Edits to a helical minibinder against ribosomal protein uS17

The starting design was a 90-residue minibinder that laid its first and third helices across the β-strands and C-terminal tail of its target, small ribosomal subunit protein uS17 from Verrucomicrobiota. All structures and binding changes described here were computed, not measured.

Target sequence: MSERNSRKDLIGIVSSRSGDKTIKVTYFYKIPHPLYKKEIKRKTVLHVHDDKNECKVGDKVEVMETRPLSKLKRWRVVRVVETAPTI

Starting design: MHHKRELSKDDREMYIQFKKRADAMENYLRRVRRRNGEKFADLIREMSINLREFRRNLDLFAETADDDVYERAMAFYDELARIIREIRSQ

Predicted structure:
């Protein structure tokens, strides 16, 4: 099984901090409607490990699927794609 | 309405956090308008429009729990971030 088929990188927006080294990231995706011939949009909230405590609400981040770090935490921050502007 | 659509805990926290950011962006816009209104007139106008739409769609999301509405709000947020970066770069 190739490595690229076993892991998924997603880009989402940090929507809250959940405590030490944990953030919530909102990610949008599309699925086909089970009865209709069109796609519907869905959102999910990912529980993400932020090892460096560097992510802020509004940052756009790339996250990678990882082995479960806790019951809900199955992702880690790869990089901050775009920081929320300082104002 | 006798059945309220309640946001999930995560969605409520997200709404609260982005509402706070909208307020901060509003205050920033007012500072830029006061200090450099002529220099940034076009960007201020663009920011005003996007900020109004961001707030409107955040509030609509809170009322409807509609993920398409939230996605639309985030598109306005992305535009606001671009505008603020452009102002700050000058």
């Amino acid at each position: 099984m190739s490595e690229r088929n076993s892991r998924k990188d997603l880009i989402g927006i940090v929507s809250s901090r959940s405590g030490d080294k944990t953030i919530k990231v909102t990610y949008f995706y599309k699925i086909p409607h089970p009865l209709y011939k069109k796609e519907i949009k869905r959102k999910t909230v990912l529980h993400v490990h932020d090892d460096k405590n560097e992510c802020k609400v509004g940052d756009k981040v790339e996250v990678m699927e990882t082995r479960p770090l806790s019951k809900l935490k199955r992702w880690r921050v790869v990089r901050v794609v775009e920081t929320a502007p300082t104002i | 309405m006798h059945h309220k659509r309640e946001l999930s805990k995560d969605d409520r926290e997200m709404y609260i956090q982005f509402k706070k950011r909208a307020d901060a962006m509003e205050n920033y816009l007012r500072r830029v308008r006061r200090r450099n209104g002529e220099k940034f007139a076009d960007l201020i106008r663009e920011m005003s429009i996007n900020l109004r739409e961001f707030r409107r769609n955040l509030d609509l999301f809170a009322e409807t729990a509609d993920d398409d509405v939230y996605e639309r709000a985030m598109a306005f947020y992305d535009e606001l971030a671009r505008i603020i970066r452009e102002i700050r770069s000058q």

Binder residues M14, F18, Y70, M74 and Y77 covered a central patch of the target that included I13, S15, T26, F28, V57 and G58. Around it, acidic binder side chains paired with target lysines K24, K41, K43 and K60. At one end, binder R85 paired with target E82, and both helices met the target's tail, from P85 to I87.

1. The first mutant carried Q17N+R88Q. Binder Q17, in helix 1, had rested against target V57, while R88, in helix 3, had lain against target T86 and hydrogen-bonded to its backbone. Predicted binding was much stronger than for the start, and this mutant became the working design. N17 kept the V57 contact and added a hydrogen bond to the backbone of target S15, while Q88 retained only the bond to T86. The shorter amide at position 17 may have suited the distance to the strand, but neither edit was tested alone.

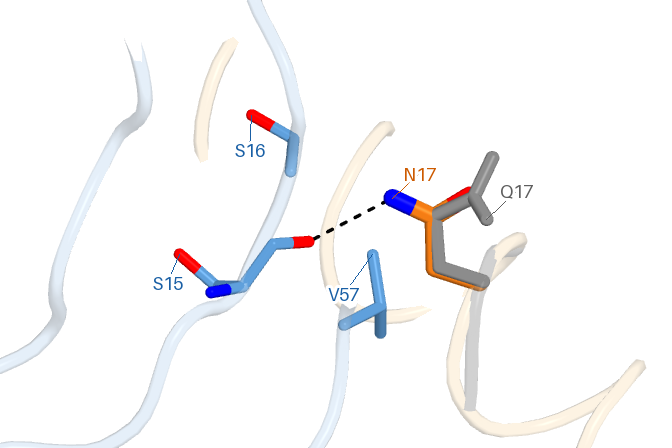
Q17N with target S15, S16 and V57, showing the old side chain in gray, the new one in orange and target residues in blue. Dashes in these pictures mark polar contacts in a single prediction; the text goes by what most predictions agree on, which may be fewer bonds.

2. R85L replaced a helix 3 arginine that had touched target E82 and P85, forming a salt bridge with E82 and a hydrogen bond to the backbone of T83. The mutant was a far poorer predicted binder and was dropped. Leucine made no lasting target contact, and binder D67 and E71 lost interactions with target K43 and K41, respectively. A short hydrocarbon side chain could replace neither polar interaction, which probably loosened the helix's hold.

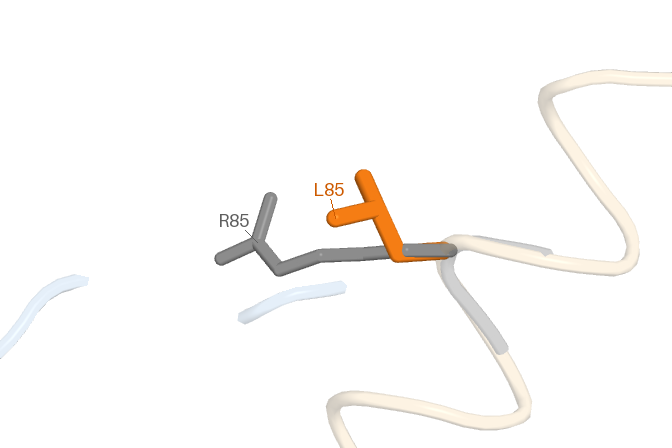
R85L, with the earlier binder superimposed on the mutant's pose.

3. In helix 1, R21I removed an arginine that had hydrogen-bonded to the backbone of target P85. Predicted binding was stronger, and the edit joined the working design. I21 settled against target V57, although binder A24 lost its contact with target I87. Nonpolar contact with the valine was apparently worth more than a hydrogen bond from a long, flexible side chain.

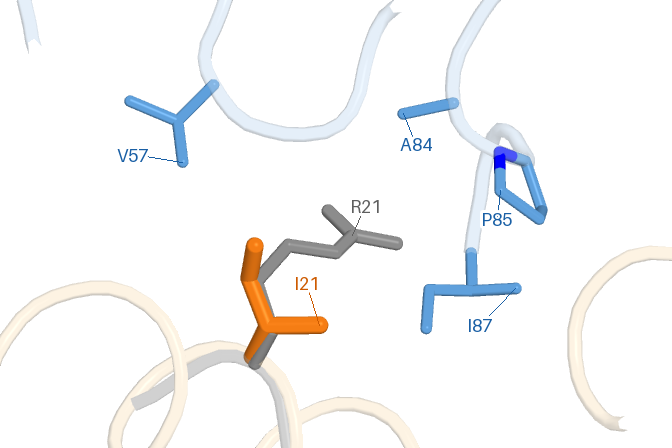
R21I with target V57, A84, P85 and I87.

4. E13Q neutralized a helix 1 glutamate that, in the working design, sat against target S16, hydrogen-bonded to it and formed a salt bridge with target K24. Predicted binding was essentially unchanged, and the edit was not kept. Q13 only grazed target S15 and S16, and binder D10 lost contact with target V45. The glutamate's interactions seemed to contribute little overall, perhaps because D10 could also pair with K24.

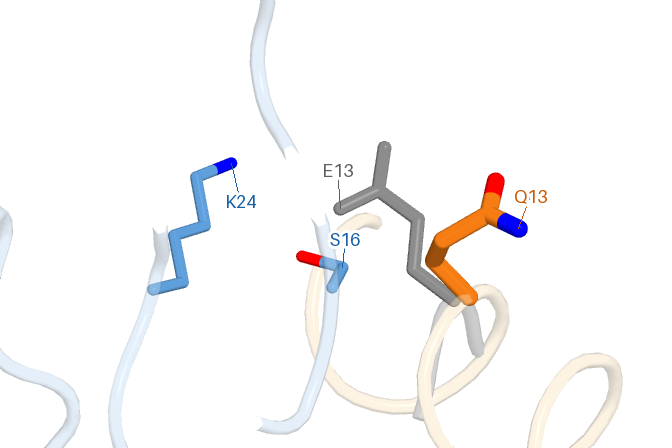
E13Q with target S16 and K24.

5. E13Q+N17F combined the same glutamate edit with replacement of the asparagine that had touched target V57 and bonded to the S15 backbone. This mutant was rejected, with much weaker predicted binding. The binder adopted another pose, in which neither new residue held a target contact. Since E13Q alone had made little difference, N17F was the likelier cause: its bulky ring could not form the hydrogen bond and may not have fitted beside the strand.

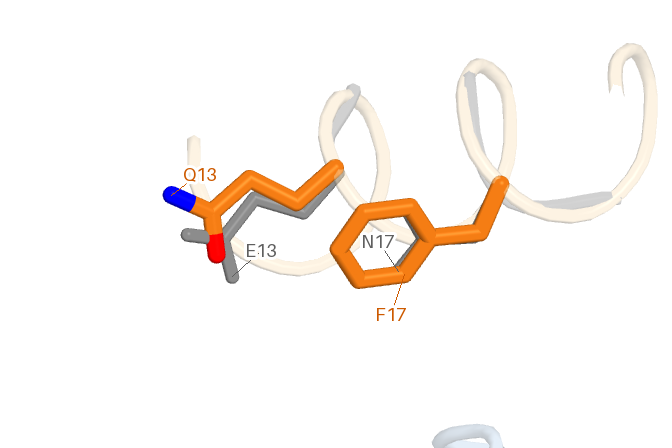
E13Q+N17F, with the earlier binder overlaid on the mutant's pose.

6. N17K exchanged that asparagine, with its contacts to target S15 and V57, for lysine. The result was a poorer predicted binder, so N17 stayed. Lysine still reached V57 but made no hydrogen bond to the S15 backbone. Of the four residues seen at this position, only asparagine made that bond, which plausibly explained the preference for it.

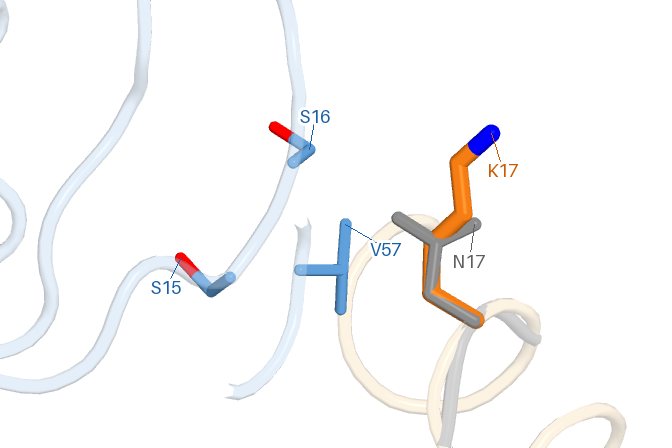
N17K beside target S15, S16 and V57.

7. R85H put histidine in place of the arginine linking helix 3 to target E82 and the T83 backbone. Predicted binding weakened, and arginine was retained. The pose changed, and H85 found no consistent partner on the target. Although polar, histidine is shorter than arginine and mostly uncharged at neutral pH, so it probably lacked both the reach and the charge for this site.

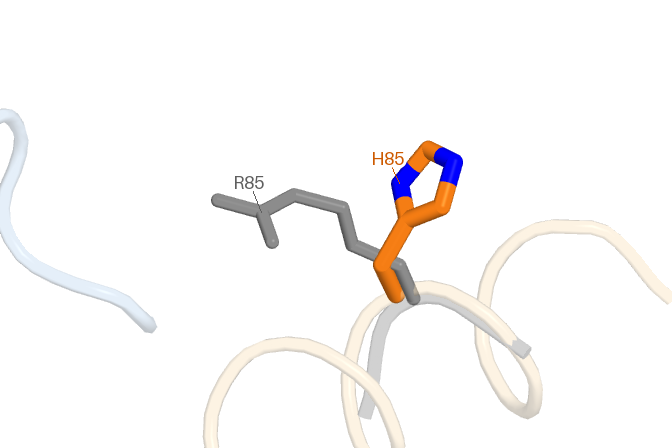
R85H, with the earlier binder aligned to the mutant's pose.

8. D68T altered a helix 3 aspartate that had only brushed target K41. No appreciable change in predicted binding followed, and the working design stood. Threonine made similarly faint contact with K41, consistent with a peripheral position that contributed little in this design.

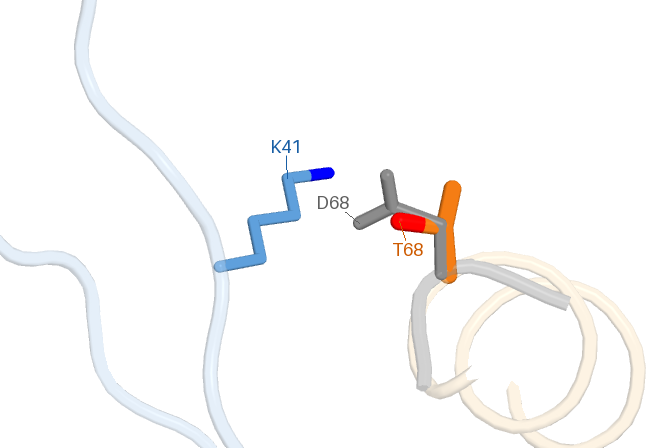
D68T with target K41.

9. F18Y added a hydroxyl to the helix 1 ring that had lain against target S15, V57 and G58. The mutant was a poorer predicted binder and was set aside. The binder sat differently, with Y18 against target I40 and hydrogen-bonded to the backbone of target K41. The original site may have offered neither room nor a partner for the hydroxyl.

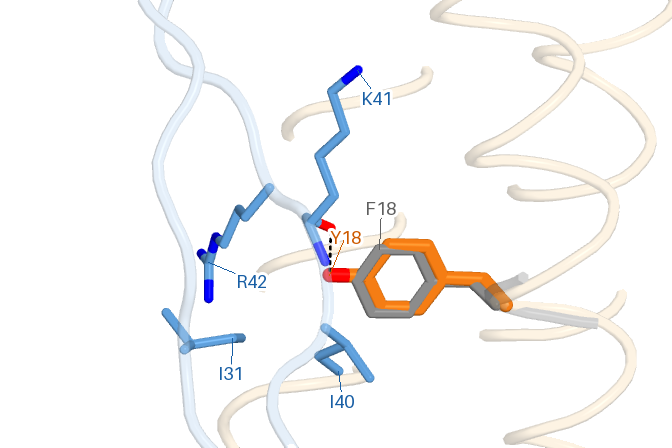
F18Y with target I31, I40, K41 and R42, and the earlier binder superimposed on the mutant's pose.

10. F61Y made the same chemical change in helix 2, where phenylalanine had been in marginal contact with target K43. Predicted binding stayed about level, and the edit was not adopted. Y61 remained at the fringe of K43. Binder D67 lost its hydrogen bond to the K43 backbone and binder M74 lost contact with target F28, suggesting that neither interaction was essential.

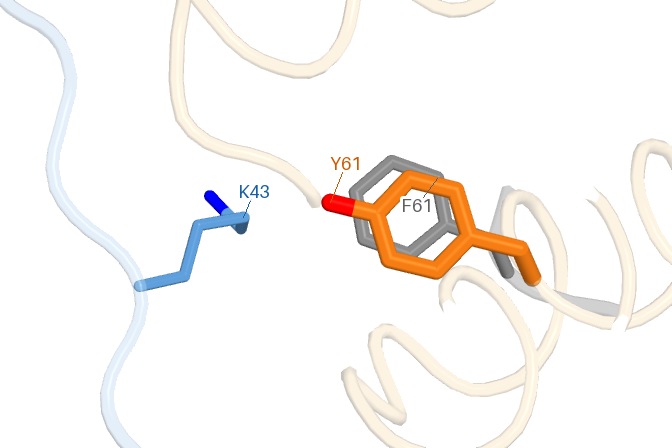
F61Y with target K43.

11. I84V+R85Y changed two neighbours in helix 3. Binder I84 had nestled against target P85 and I87, while R85 had engaged target E82 and T83. Predicted binding was far weaker, and both edits were discarded. In a different pose, V84 met target L35 and Y85 had no stable contact. Losing the arginine was a likely contributor, given the earlier single edits there, but the effect of shortening I84 could not be separated out.

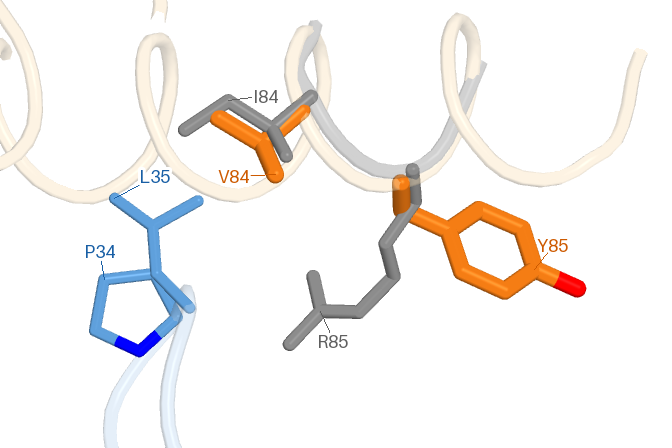
I84V+R85Y with target P34 and L35, and the earlier binder overlaid on the mutant's pose.

12. M14R+Y70M edited both helices over the central patch, where M14 had touched target S15, T26 and K43, and Y70 target F28 and K43. The pair gave a poorer predicted binder and was not carried forward. R14 contacted target S15 and V45 and hydrogen-bonded to T26, whereas M70 only skimmed T26. Nearby contacts rearranged, with gains at target I13 but loss of the salt bridge from binder D11 to K43. A positive charge near that lysine, the lost contact with F28, or both may have been responsible.

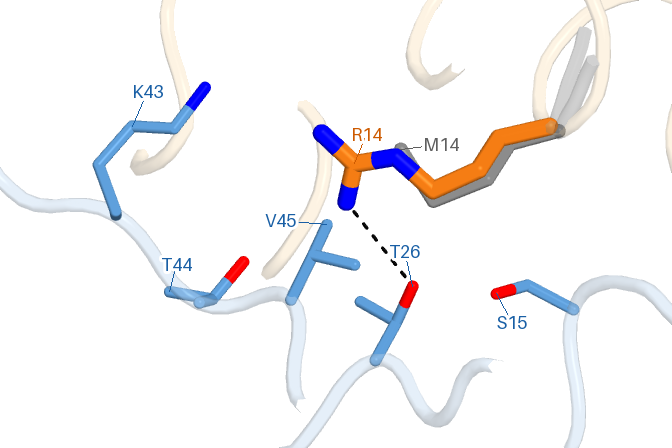
M14R with target S15, T26, K43, T44 and V45.

13. D11E lengthened the helix 1 acid that had formed a salt bridge with target K43. The mutant was a comparable predicted binder, and D11 was left in place. E11 preserved the bridge and also lay against the lysine, while binder R5 came near the same positive charge. The position appeared to accept either acid.

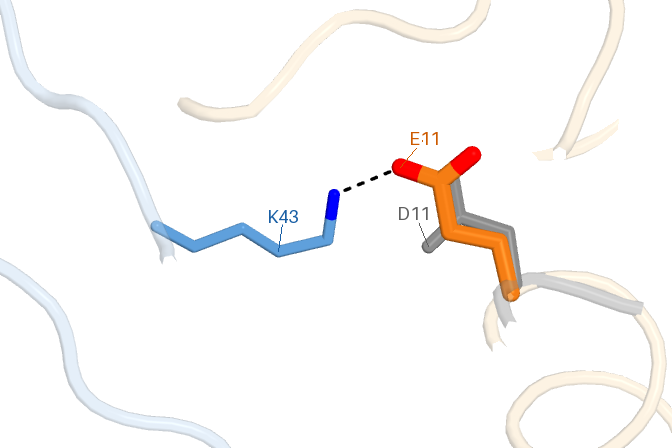
D11E with target K43.

14. F18A removed the ring that had covered target S15, V57 and G58. Predicted binding was weaker, so phenylalanine remained. Alanine made no persistent contact, binder M14 lost target S15 and T26, and binder M74 lost target F28. Together with F18Y, this suggested that the site favored a large, wholly nonpolar side chain, which may also have helped to seat its neighbours.

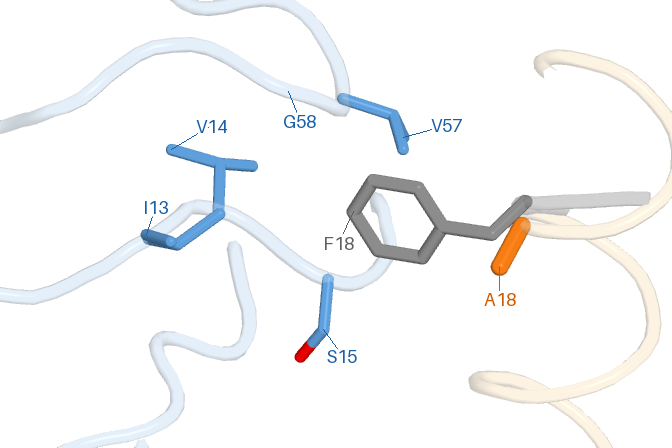
F18A with target I13, V14, S15, V57 and G58.

15. A24I+I84F enlarged two residues facing the target's tail. A24, in helix 1, had lightly touched target I87, and I84 had contacted target P85 and I87. Weaker predicted binding ruled the pair out. I24 met target T86, while F84 kept only P85. Binder M25 shifted from I87 to P85, and binder F18 traded target S15 and V57 for I13. The combined bulk may have displaced the tail and disturbed the central patch, though neither edit could be blamed individually.

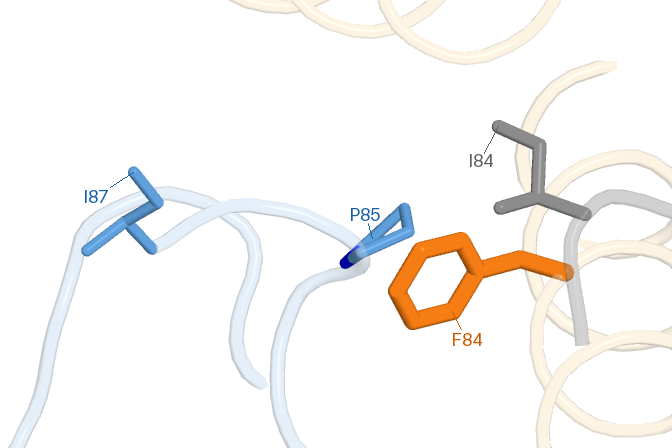
I84F with target P85 and I87.

16. Y77R+R85P replaced two helix 3 residues. Y77 had lain over target G58 and hydrogen-bonded to its backbone, and R85 had held target E82 and T83. This was a much poorer predicted binder, and neither edit was kept. R77 preserved the G58 bond and formed its own salt bridge with E82, but sat close to the like charge of target K60. The new proline made no steady contribution to the interface. Loss of R85, helix distortion by proline and repulsion from K60 could each have played a part.

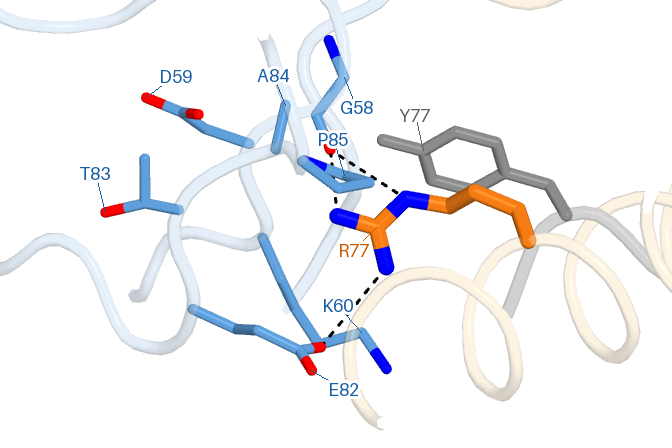
Y77R with target G58, D59, K60, E82, T83, A84 and P85.

17. Y70T substituted a small, branched residue for the helix 3 tyrosine that had leaned on target F28 and K43. The mutant was a better predicted binder and became the working design. T70 kept both contacts, binder F18 and Y77 gained contact with target I13, and binder D68 formed a salt bridge with target K41. Binder M14 and E71 lost close contact with K43 and K41, respectively. Threonine may have let the helices settle closer to the strands while still touching F28, which methionine had not done in mutant 12.

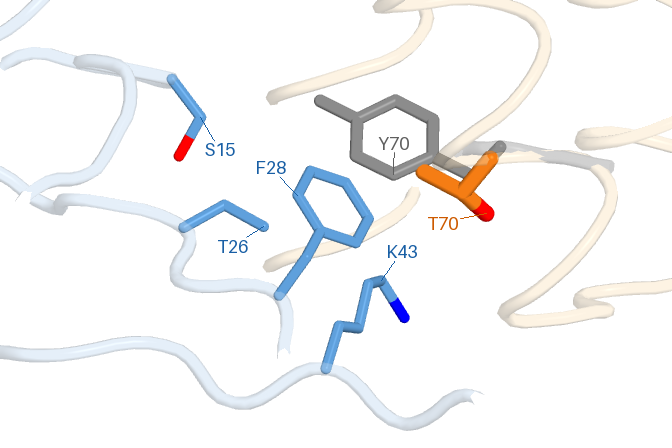
Y70T with target S15, T26, F28 and K43.

The best design overall carried Q17N+R21I+Y70T+R88Q. Its predicted binding was much stronger than that of the starting design, and its interface was modelled with confidence.

Final design: MHHKRELSKDDREMYINFKKIADAMENYLRRVRRRNGEKFADLIREMSINLREFRRNLDLFAETADDDVTERAMAFYDELARIIREIQSQ

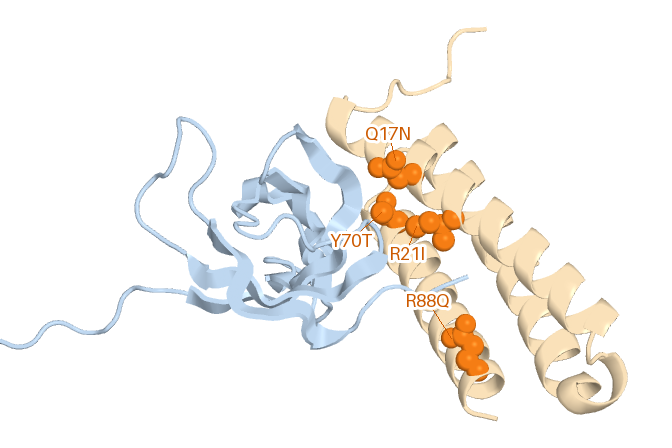
The final complex, with the target in pale blue, the binder in pale orange and side chains that differ from the start as orange spheres.

The predictions favored a closely fitted, largely nonpolar centre over target I13, F28, V57 and G58. In the binder, this meant phenylalanine at 18, isoleucine rather than arginine at 21, and threonine rather than tyrosine at 70. Binder M14, M74 and Y77 completed that surface, and A24, M25, Y28 and I84 met the target's tail, although none of these was edited alone. Two polar binder positions appeared especially selective: asparagine at 17, bonded to the target's S15 backbone, and arginine at 85, reaching both target E82 and the T83 backbone. Acidic residues faced the target's lysines around the rim, where the modest edits at binder positions 11, 13, 61 and 68 made little difference. The predictions disfavored replacing R85, placing a long or bulky residue at 17, and shrinking or hydroxylating F18. Less certainly, because the evidence came from paired edits, they also argued against extra bulk beside the tail and new positive charges near target K43 or K60.